Scientist: The target is the 10 kDa chaperonin from Breoghania: MAEKKIRIMSPRGLIIPKQIAGTEKDLCVEPHKPVSVPESYGRSLIENRFAVAYGAAGKSAEPQAATGETTG

The starting nanobody, numbered sequentially along its chain, is: QVQLVESGGGLVQAGGSLRLSCAASRRTFHPYPMAWFRQAPGKEREFVAKINWYDGSTTYGDSVKGRFTISRDNAEYLVYLQMDSLKPEDTAVYYCAATPFLYAEGRAEDYAYWGQGTQVTVSS

Predicted structure:
Amino acid sequence: MAEKKIRIMSPRGLIIPKQIAGTEKDLCVEPHKPVSVPESYGRSLIENRFAVAYGAAGKSAEPQAATGETTG
Amino acid sequence: QVQLVESGGGLVQAGGSLRLSCAASRRTFHPYPMAWFRQAPGKEREFVAKINWYDGSTTYGDSVKGRFTISRDNAEYLVYLQMDSLKPEDTAVYYCAATPFLYAEGRAEDYAYWGQGTQVTVSS
Repeated sequence: MAEKKIRIMSPRGLIIPKQIAGTEKDLCVEPHKPVSVPESYGRSLIENRFAVAYGAAGKSAEPQAATGETTG
Repeated sequence: QVQLVESGGGLVQAGGSLRLSCAASRRTFHPYPMAWFRQAPGKEREFVAKINWYDGSTTYGDSVKGRFTISRDNAEYLVYLQMDSLKPEDTAVYYCAATPFLYAEGRAEDYAYWGQGTQVTVSS
């Protein structure tokens, strides 16, 4: 079974090792661009604040330009 | 997941040289940019040098430029810090660090993975 993937991004870009990406070459992902990664890898980066989930931030990748988005 | 191991620390006289090495426990994750930081007792962690693994570009902290050189061994996936013209103020614990960021700055919070540190002591 293929592991579930999630989309993440970072304003500083991301390097995804090929072993994680399942590709022939390591991926270099430019700032603010999404990349699909295995859920376990992506969640680790998000929990440690090295990435954010793409979907909530994709159209407004800048920090909370819209009002009132808080998590509590 | 990624473990970093520093080596090469020790005691050296002022004016001397020392080379530190950093190895990742899993070679397959070595595309990450890597950096050296140091921390003297009672001080904040200070950026020393960084190298981007995939293109080899380097950046140095002001206090060490001209004296220290960061480099890598592509065959062994090792990163080195050559320290020349050492001064007593270079005495610190030196940490190797790595980041999943494509473009990392010289700030400690940009680095996701850290080694345990190796002591460098420079005596007069």

Colleague: None of these binders has been made or assayed, so every structure and outcome is a prediction.

Scientist: Round one makes F101I and L102R in CDR3. F101 touches the target's S10, R12 and F50, while L102 lies along its G13, L14, I15, C28 and E30. What happens?

Colleague: The pair is predicted to be advantageous and becomes the reference. I101 keeps target R12 and F50. R102 retains most of leucine's packing, hydrogen-bonds to the target's C28 backbone and forms a salt bridge with E30. That probably outweighs a few lost contacts, though neither substitution is isolated.

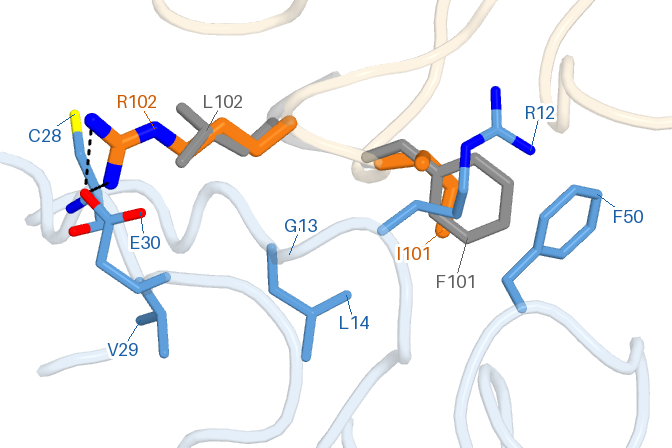
L102R and F101I near target R12, C28, E30 and F50, with old side chains gray, new ones orange and target residues blue. In every panel, a dashed line is a polar contact in that particular model; only those that persist from model to model count as bonds in the text.

Scientist: Next come T28S and Y32F in CDR1, with P100Q and R107K in CDR3. What do those positions touch?

Colleague: T28 meets target P17, Q19 and I20, and Y32 packs on I15 and P17 and hydrogen-bonds to Y41. P100 pairs backbones with target I15 and touches L45, while R107 sits near R12. This variant is far less likely to bind, by the model, which cannot place it reliably. Losing the tyrosine hydroxyl or proline's rigidity could be responsible.

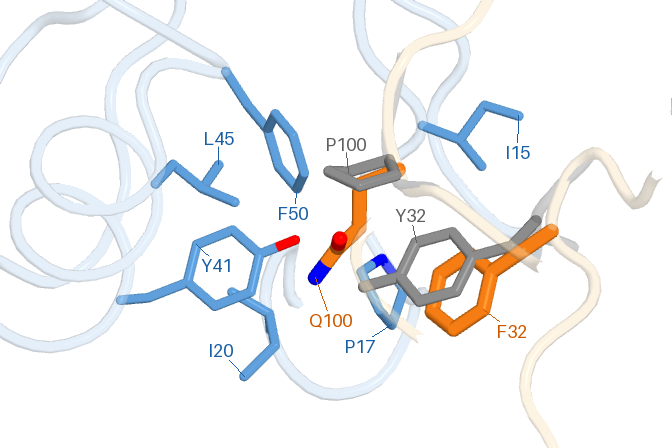
P100Q and Y32F with target I15, P17, Y41 and L45.

Scientist: What about P31T, P100L, I101T and Y103L? Binder P31 rests on target I15, P17 and D26. P100 touches I15 and L45, I101 touches R12 and F50, and Y103 contacts R12 and the target's own P31.

Colleague: They are expected to hurt badly, and no dependable complex emerges. Removing two prolines may loosen both loops.

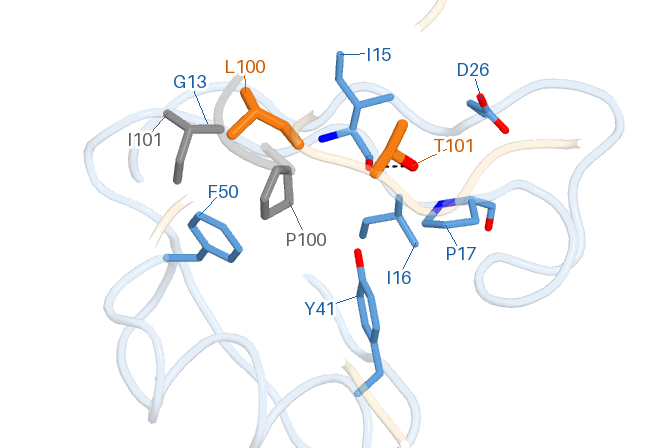
P100L and I101T with target I15, Y41 and F50.

Scientist: Round four tries Y103R and D110T in CDR3. Y103 pairs backbones with target R12, and D110 forms a salt bridge to it.

Colleague: It underperforms severely in silico. R103 keeps tyrosine's contacts, but T110 only grazes target R12 and F50. Removing an acid and adding a positive charge beside an arginine is probably unfavorable.

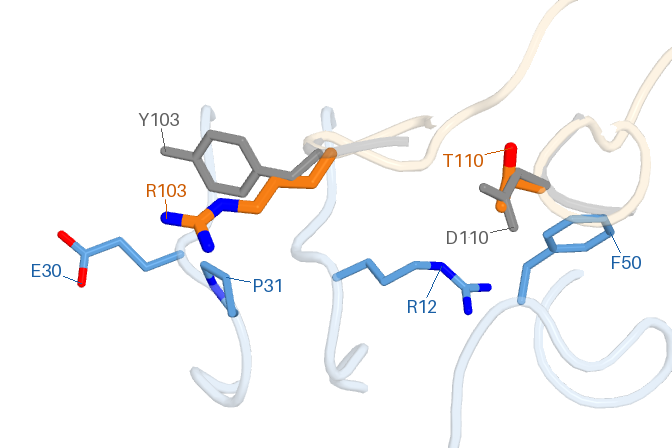
Y103R and D110T with target R12, E30, P31 and F50.

Scientist: And I101D, Y103M, A104G and E105Q? I101 packs on target R12 and F50, Y103 on R12 and P31, and the other two just brush R12.

Colleague: The set is predicted to be very damaging, leaving the binding mode uncertain. Aspartate may suit the target's F50 ring poorly, and glycine could slacken CDR3.

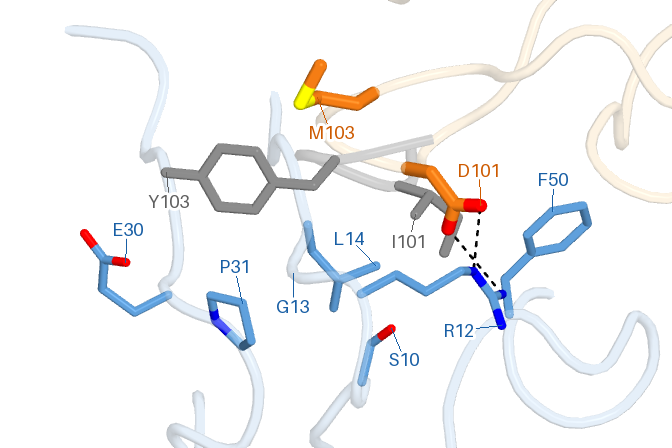
I101D and Y103M with target R12, P31 and F50.

Scientist: Now Y32Q, P100T, R102E and Y111E. The first three hold target Y41, I15 and E30 respectively, and Y111, in CDR3, skims F50.

Colleague: Binding is far less likely, by the model, and no convincing arrangement appears. E102 would face target E30 with a like charge, although the other substitutions could also contribute.

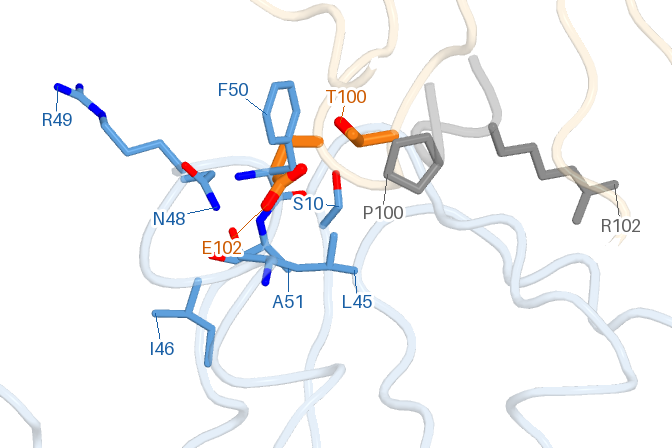
R102E and P100T laid onto the earlier design's pose, with target L45, R49 and F50.

Scientist: Round seven combines T28S, Y54N, Y103R and D110E. T28 touches target P17, Q19 and I20, Y54 in CDR2 touches C28, and Y103 and D110 engage R12.

Colleague: It falls far below the reference in silico. E110 preserves the salt bridge to target R12, binder E105 adds another, and R103 keeps its contacts. However, S28 and N54 lose steady contact, so extra charge pairing apparently cannot offset lost packing or an arginine at 103.

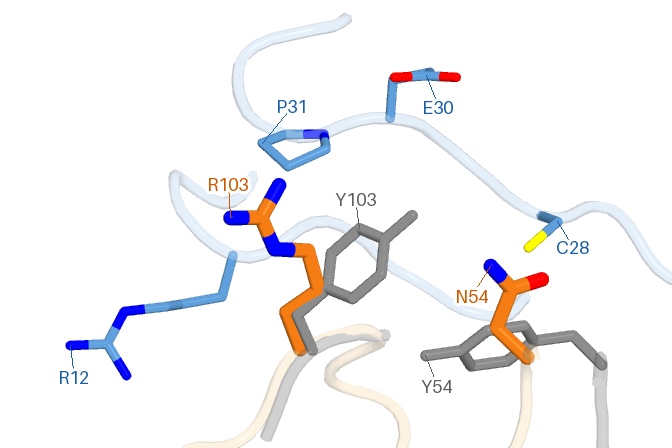
Y103R and Y54N with target R12, C28, E30 and P31.

Scientist: How about P31L, I101N, R107W and Y111F? Binder P31 lies on target I15, P17 and D26, I101 on R12 and F50, R107 near R12, and Y111 at the edge of F50.

Colleague: Expect them to hurt greatly, since the model settles on no clear pose. Removing a like charge near target R12 may count for little against losing proline and placing a small polar residue beside F50.

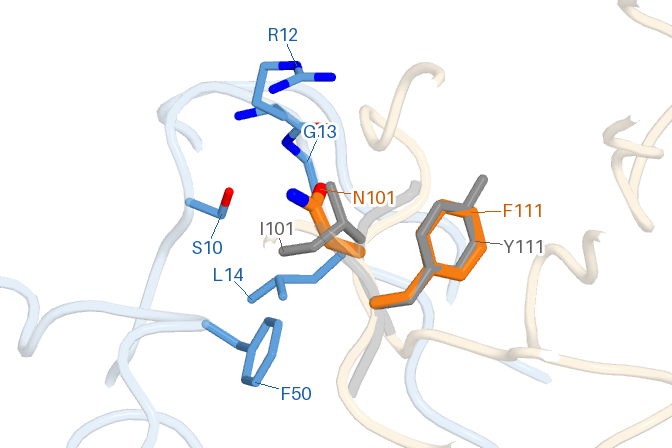
I101N and Y111F laid onto the earlier design's pose, with target S10, R12 and F50.

Scientist: Round nine brings T28V, I101Y, E109Y and Y113L. T28 contacts target P17, Q19 and I20, and I101 contacts R12 and F50. In CDR3, E109 and Y113 only graze target F50 and L45 respectively.

Colleague: This combination outperforms the reference in silico and replaces it. Y109 packs on target R49 and hydrogen-bonds to it through both backbone and side chain. Y101 adds S10 to its contacts, V28 keeps only Q19, and L113 has no steady partner. Elsewhere, binder F29 gains target I20, P33 regains I15 and P100 regains F50, while P31 loses I15. The tyrosines plausibly help by covering more surface, but the credit cannot be divided.

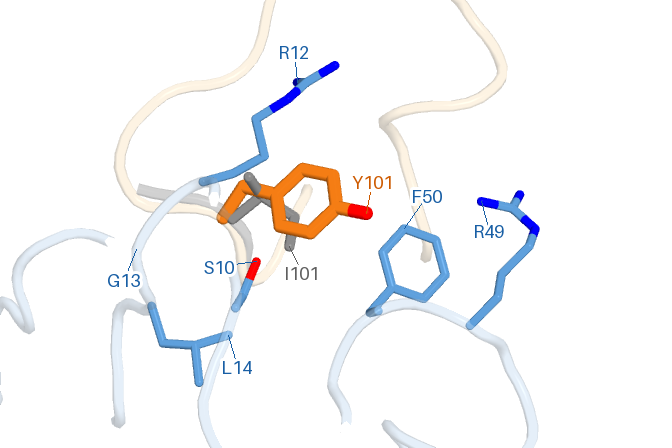
I101Y with target S10, R12, R49 and F50.

Scientist: Then V28N, F29L, Y54P and Y111F? V28 touches target Q19, F29 in CDR1 touches P17 and I20, Y54 touches I15 and C28, and Y111 skims R49 and F50.

Colleague: These are predicted to be damaging. N28 and L29 make no lasting contact, P54 keeps only target C28, and F111 stays peripheral. Binder W53 picks up target I15, apparently too little to replace the lost nonpolar packing.

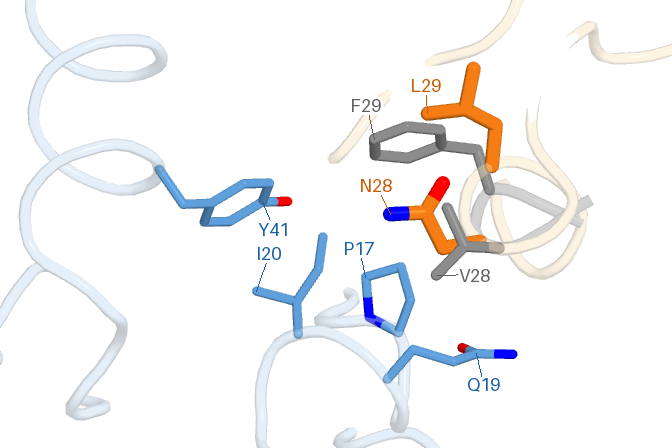
F29L and V28N with target P17, Q19 and I20.

Scientist: What of Y101V and R102K? Y101 covers target S10, R12 and F50, and R102 reaches from G13 to C28 and E30.

Colleague: The variant is less likely to bind, by the model. V101 loses target S10. K102 keeps the E30 salt bridge but loses C28 and the backbone bond to R12, though binder Y103 gains contacts with R12 and E30. Charge alone may not replace arginine's reach and hydrogen bonding.

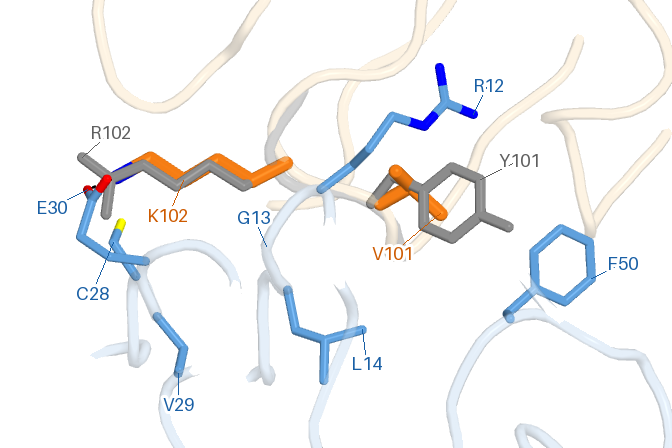
R102K and Y101V, the old binder laid onto the new pose, with target R12, C28, E30 and F50.

Scientist: Round twelve changes CDR1 with V28Q and P33I, at residues touching target Q19 and I15 respectively.

Colleague: A large loss is expected, with no trustworthy pose. Isoleucine is still nonpolar, so proline's shape may be what matters, though V28Q could share the blame.

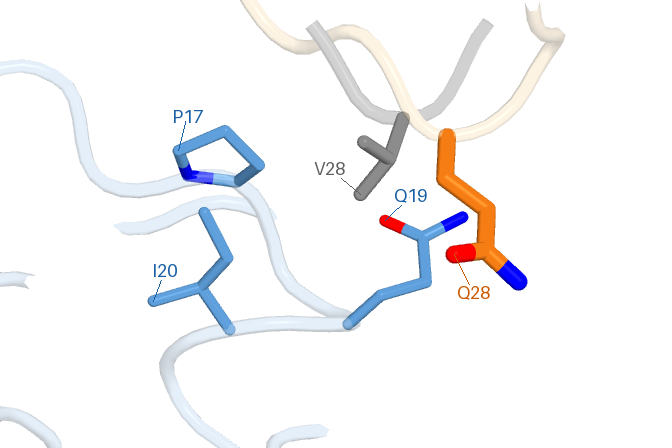
V28Q laid onto the earlier design's pose, with target P17, Q19 and I20.

Scientist: And P33E with Y101I? P33 sits on target I15, and Y101 on S10, R12 and F50.

Colleague: Together they are predicted to be highly damaging, and the placement is again unresolved. An earlier reference carried I101, so suspicion falls more on swapping proline for a charge beside target I15.

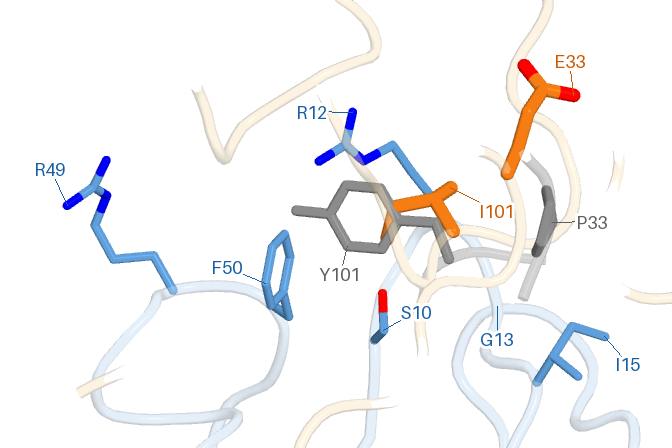
Y101I and P33E with target S10, R12, I15 and F50.

Scientist: Next are F29K and Y111M. F29 packs on target P17 and I20, while Y111 lightly touches R49 and F50.

Colleague: The pair underperforms heavily in silico. K29 merely brushes target Q19, M111 grazes F50, and binder Y101 loses S10. Lysine is probably a poor replacement for a ring on that nonpolar patch.

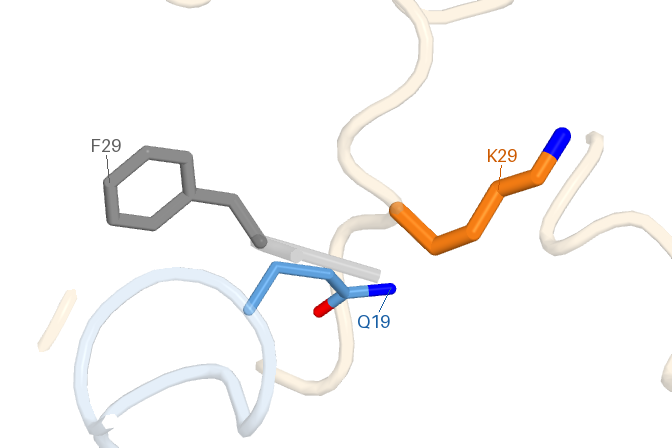
F29K, the old binder laid onto the new pose, with target Q19.

Scientist: Round fifteen has P31V and R102K. Binder P31 contacts target P17 and D26, and R102 bonds to R12, G13, C28 and E30.

Colleague: They are expected to hurt considerably. K102 keeps everything except the hydrogen bond to target C28, and V31 keeps only P17. Binder V28, F29 and Y32 each lose a contact, despite gains by W53 and Y103. That suggests CDR1 shifts without its proline.

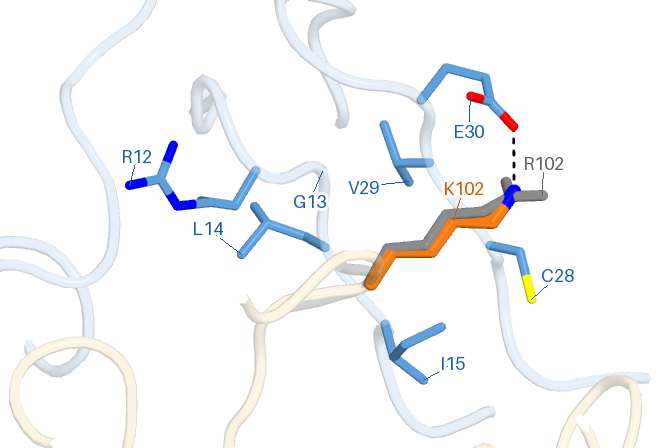
R102K with target R12, G13, C28 and E30.

Scientist: What happens with V28T and P33H, where the old residues touch target Q19 and I15?

Colleague: The model rates binding as much less likely and finds no reliable fit. Earlier references had T28, so losing P33 seems the likelier cause.

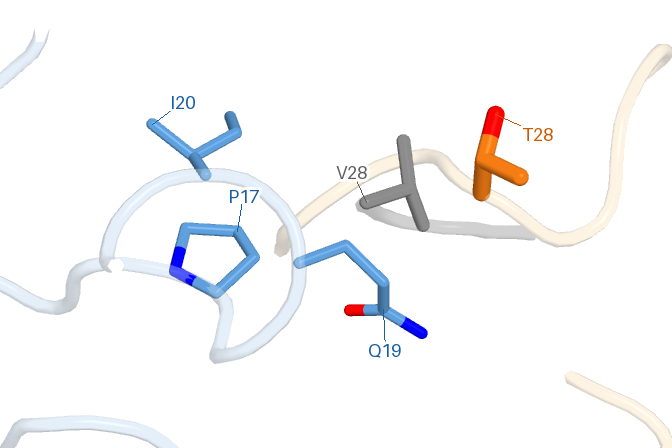
V28T laid onto the earlier design's pose, with target P17, Q19 and I20.

Scientist: Now V28T, Y101F, R102L and Y109E, all starting residues restored. The current ones engage target Q19, the S10/R12/F50 patch, C28 and E30, and R49 respectively.

Colleague: The reversal is predicted to be strongly damaging. T28 and E109 lack steady contacts, F101 loses target S10, and L102 packs but loses the C28 hydrogen bond and E30 salt bridge. Binder F29 also loses target I20. This supports the four replaced residues as a group.

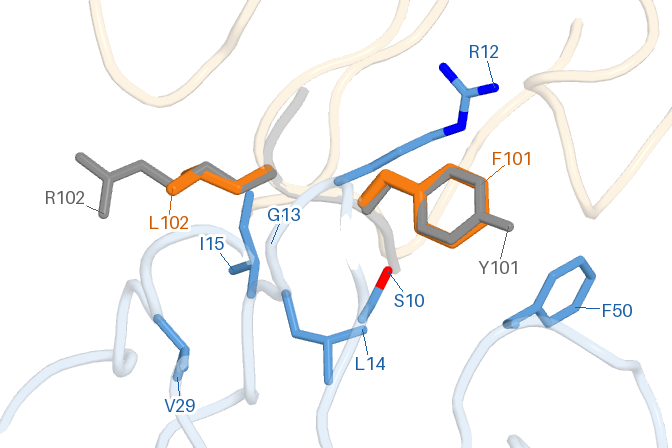
R102L and Y101F with target S10, R12, G13, I15 and F50.

Scientist: Which design is best overall?

Colleague: The round-nine reference, carrying T28V, F101Y, L102R, E109Y and Y113L. It far outperforms the start in silico, with a confidently predicted interface: QVQLVESGGGLVQAGGSLRLSCAASRRVFHPYPMAWFRQAPGKEREFVAKINWYDGSTTYGDSVKGRFTISRDNAEYLVYLQMDSLKPEDTAVYYCAATPYRYAEGRAYDYALWGQGTQVTVSS

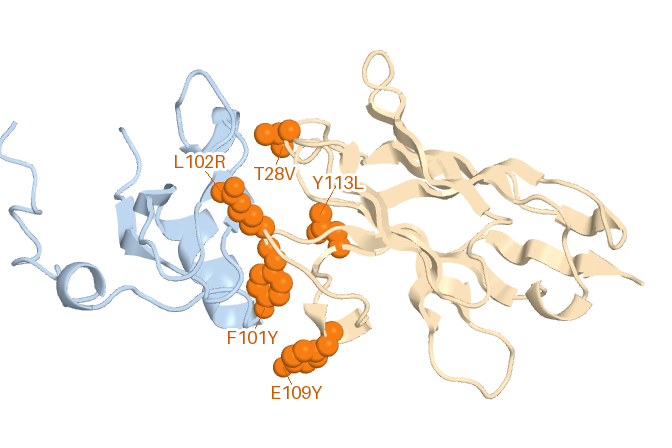
The final complex, target pale blue and binder pale orange, with side chains that differ from the start as orange spheres.

Scientist: So what does this target want from a binder?

Colleague: The predictions favor a CDR3 whose residues 100, 102 and 103 pair backbones with target I15, G13 and R12. They favor arginine at 102 to reach target C28 and E30, tyrosine at 101 over S10, R12 and F50, tyrosine at 109 against R49, and an acid at 110 for R12. Around target I15, P17, I20 and C28, they favor rings at binder positions 29, 32 and 54, with Y32's hydroxyl reaching target Y41.

They argue against replacing the binder's prolines at 31, 33 and 100 or its Y103, and against small polar residues at 101, an acid at 102 or lysine at 29. Since every substitution came with others, each preference remains an inference.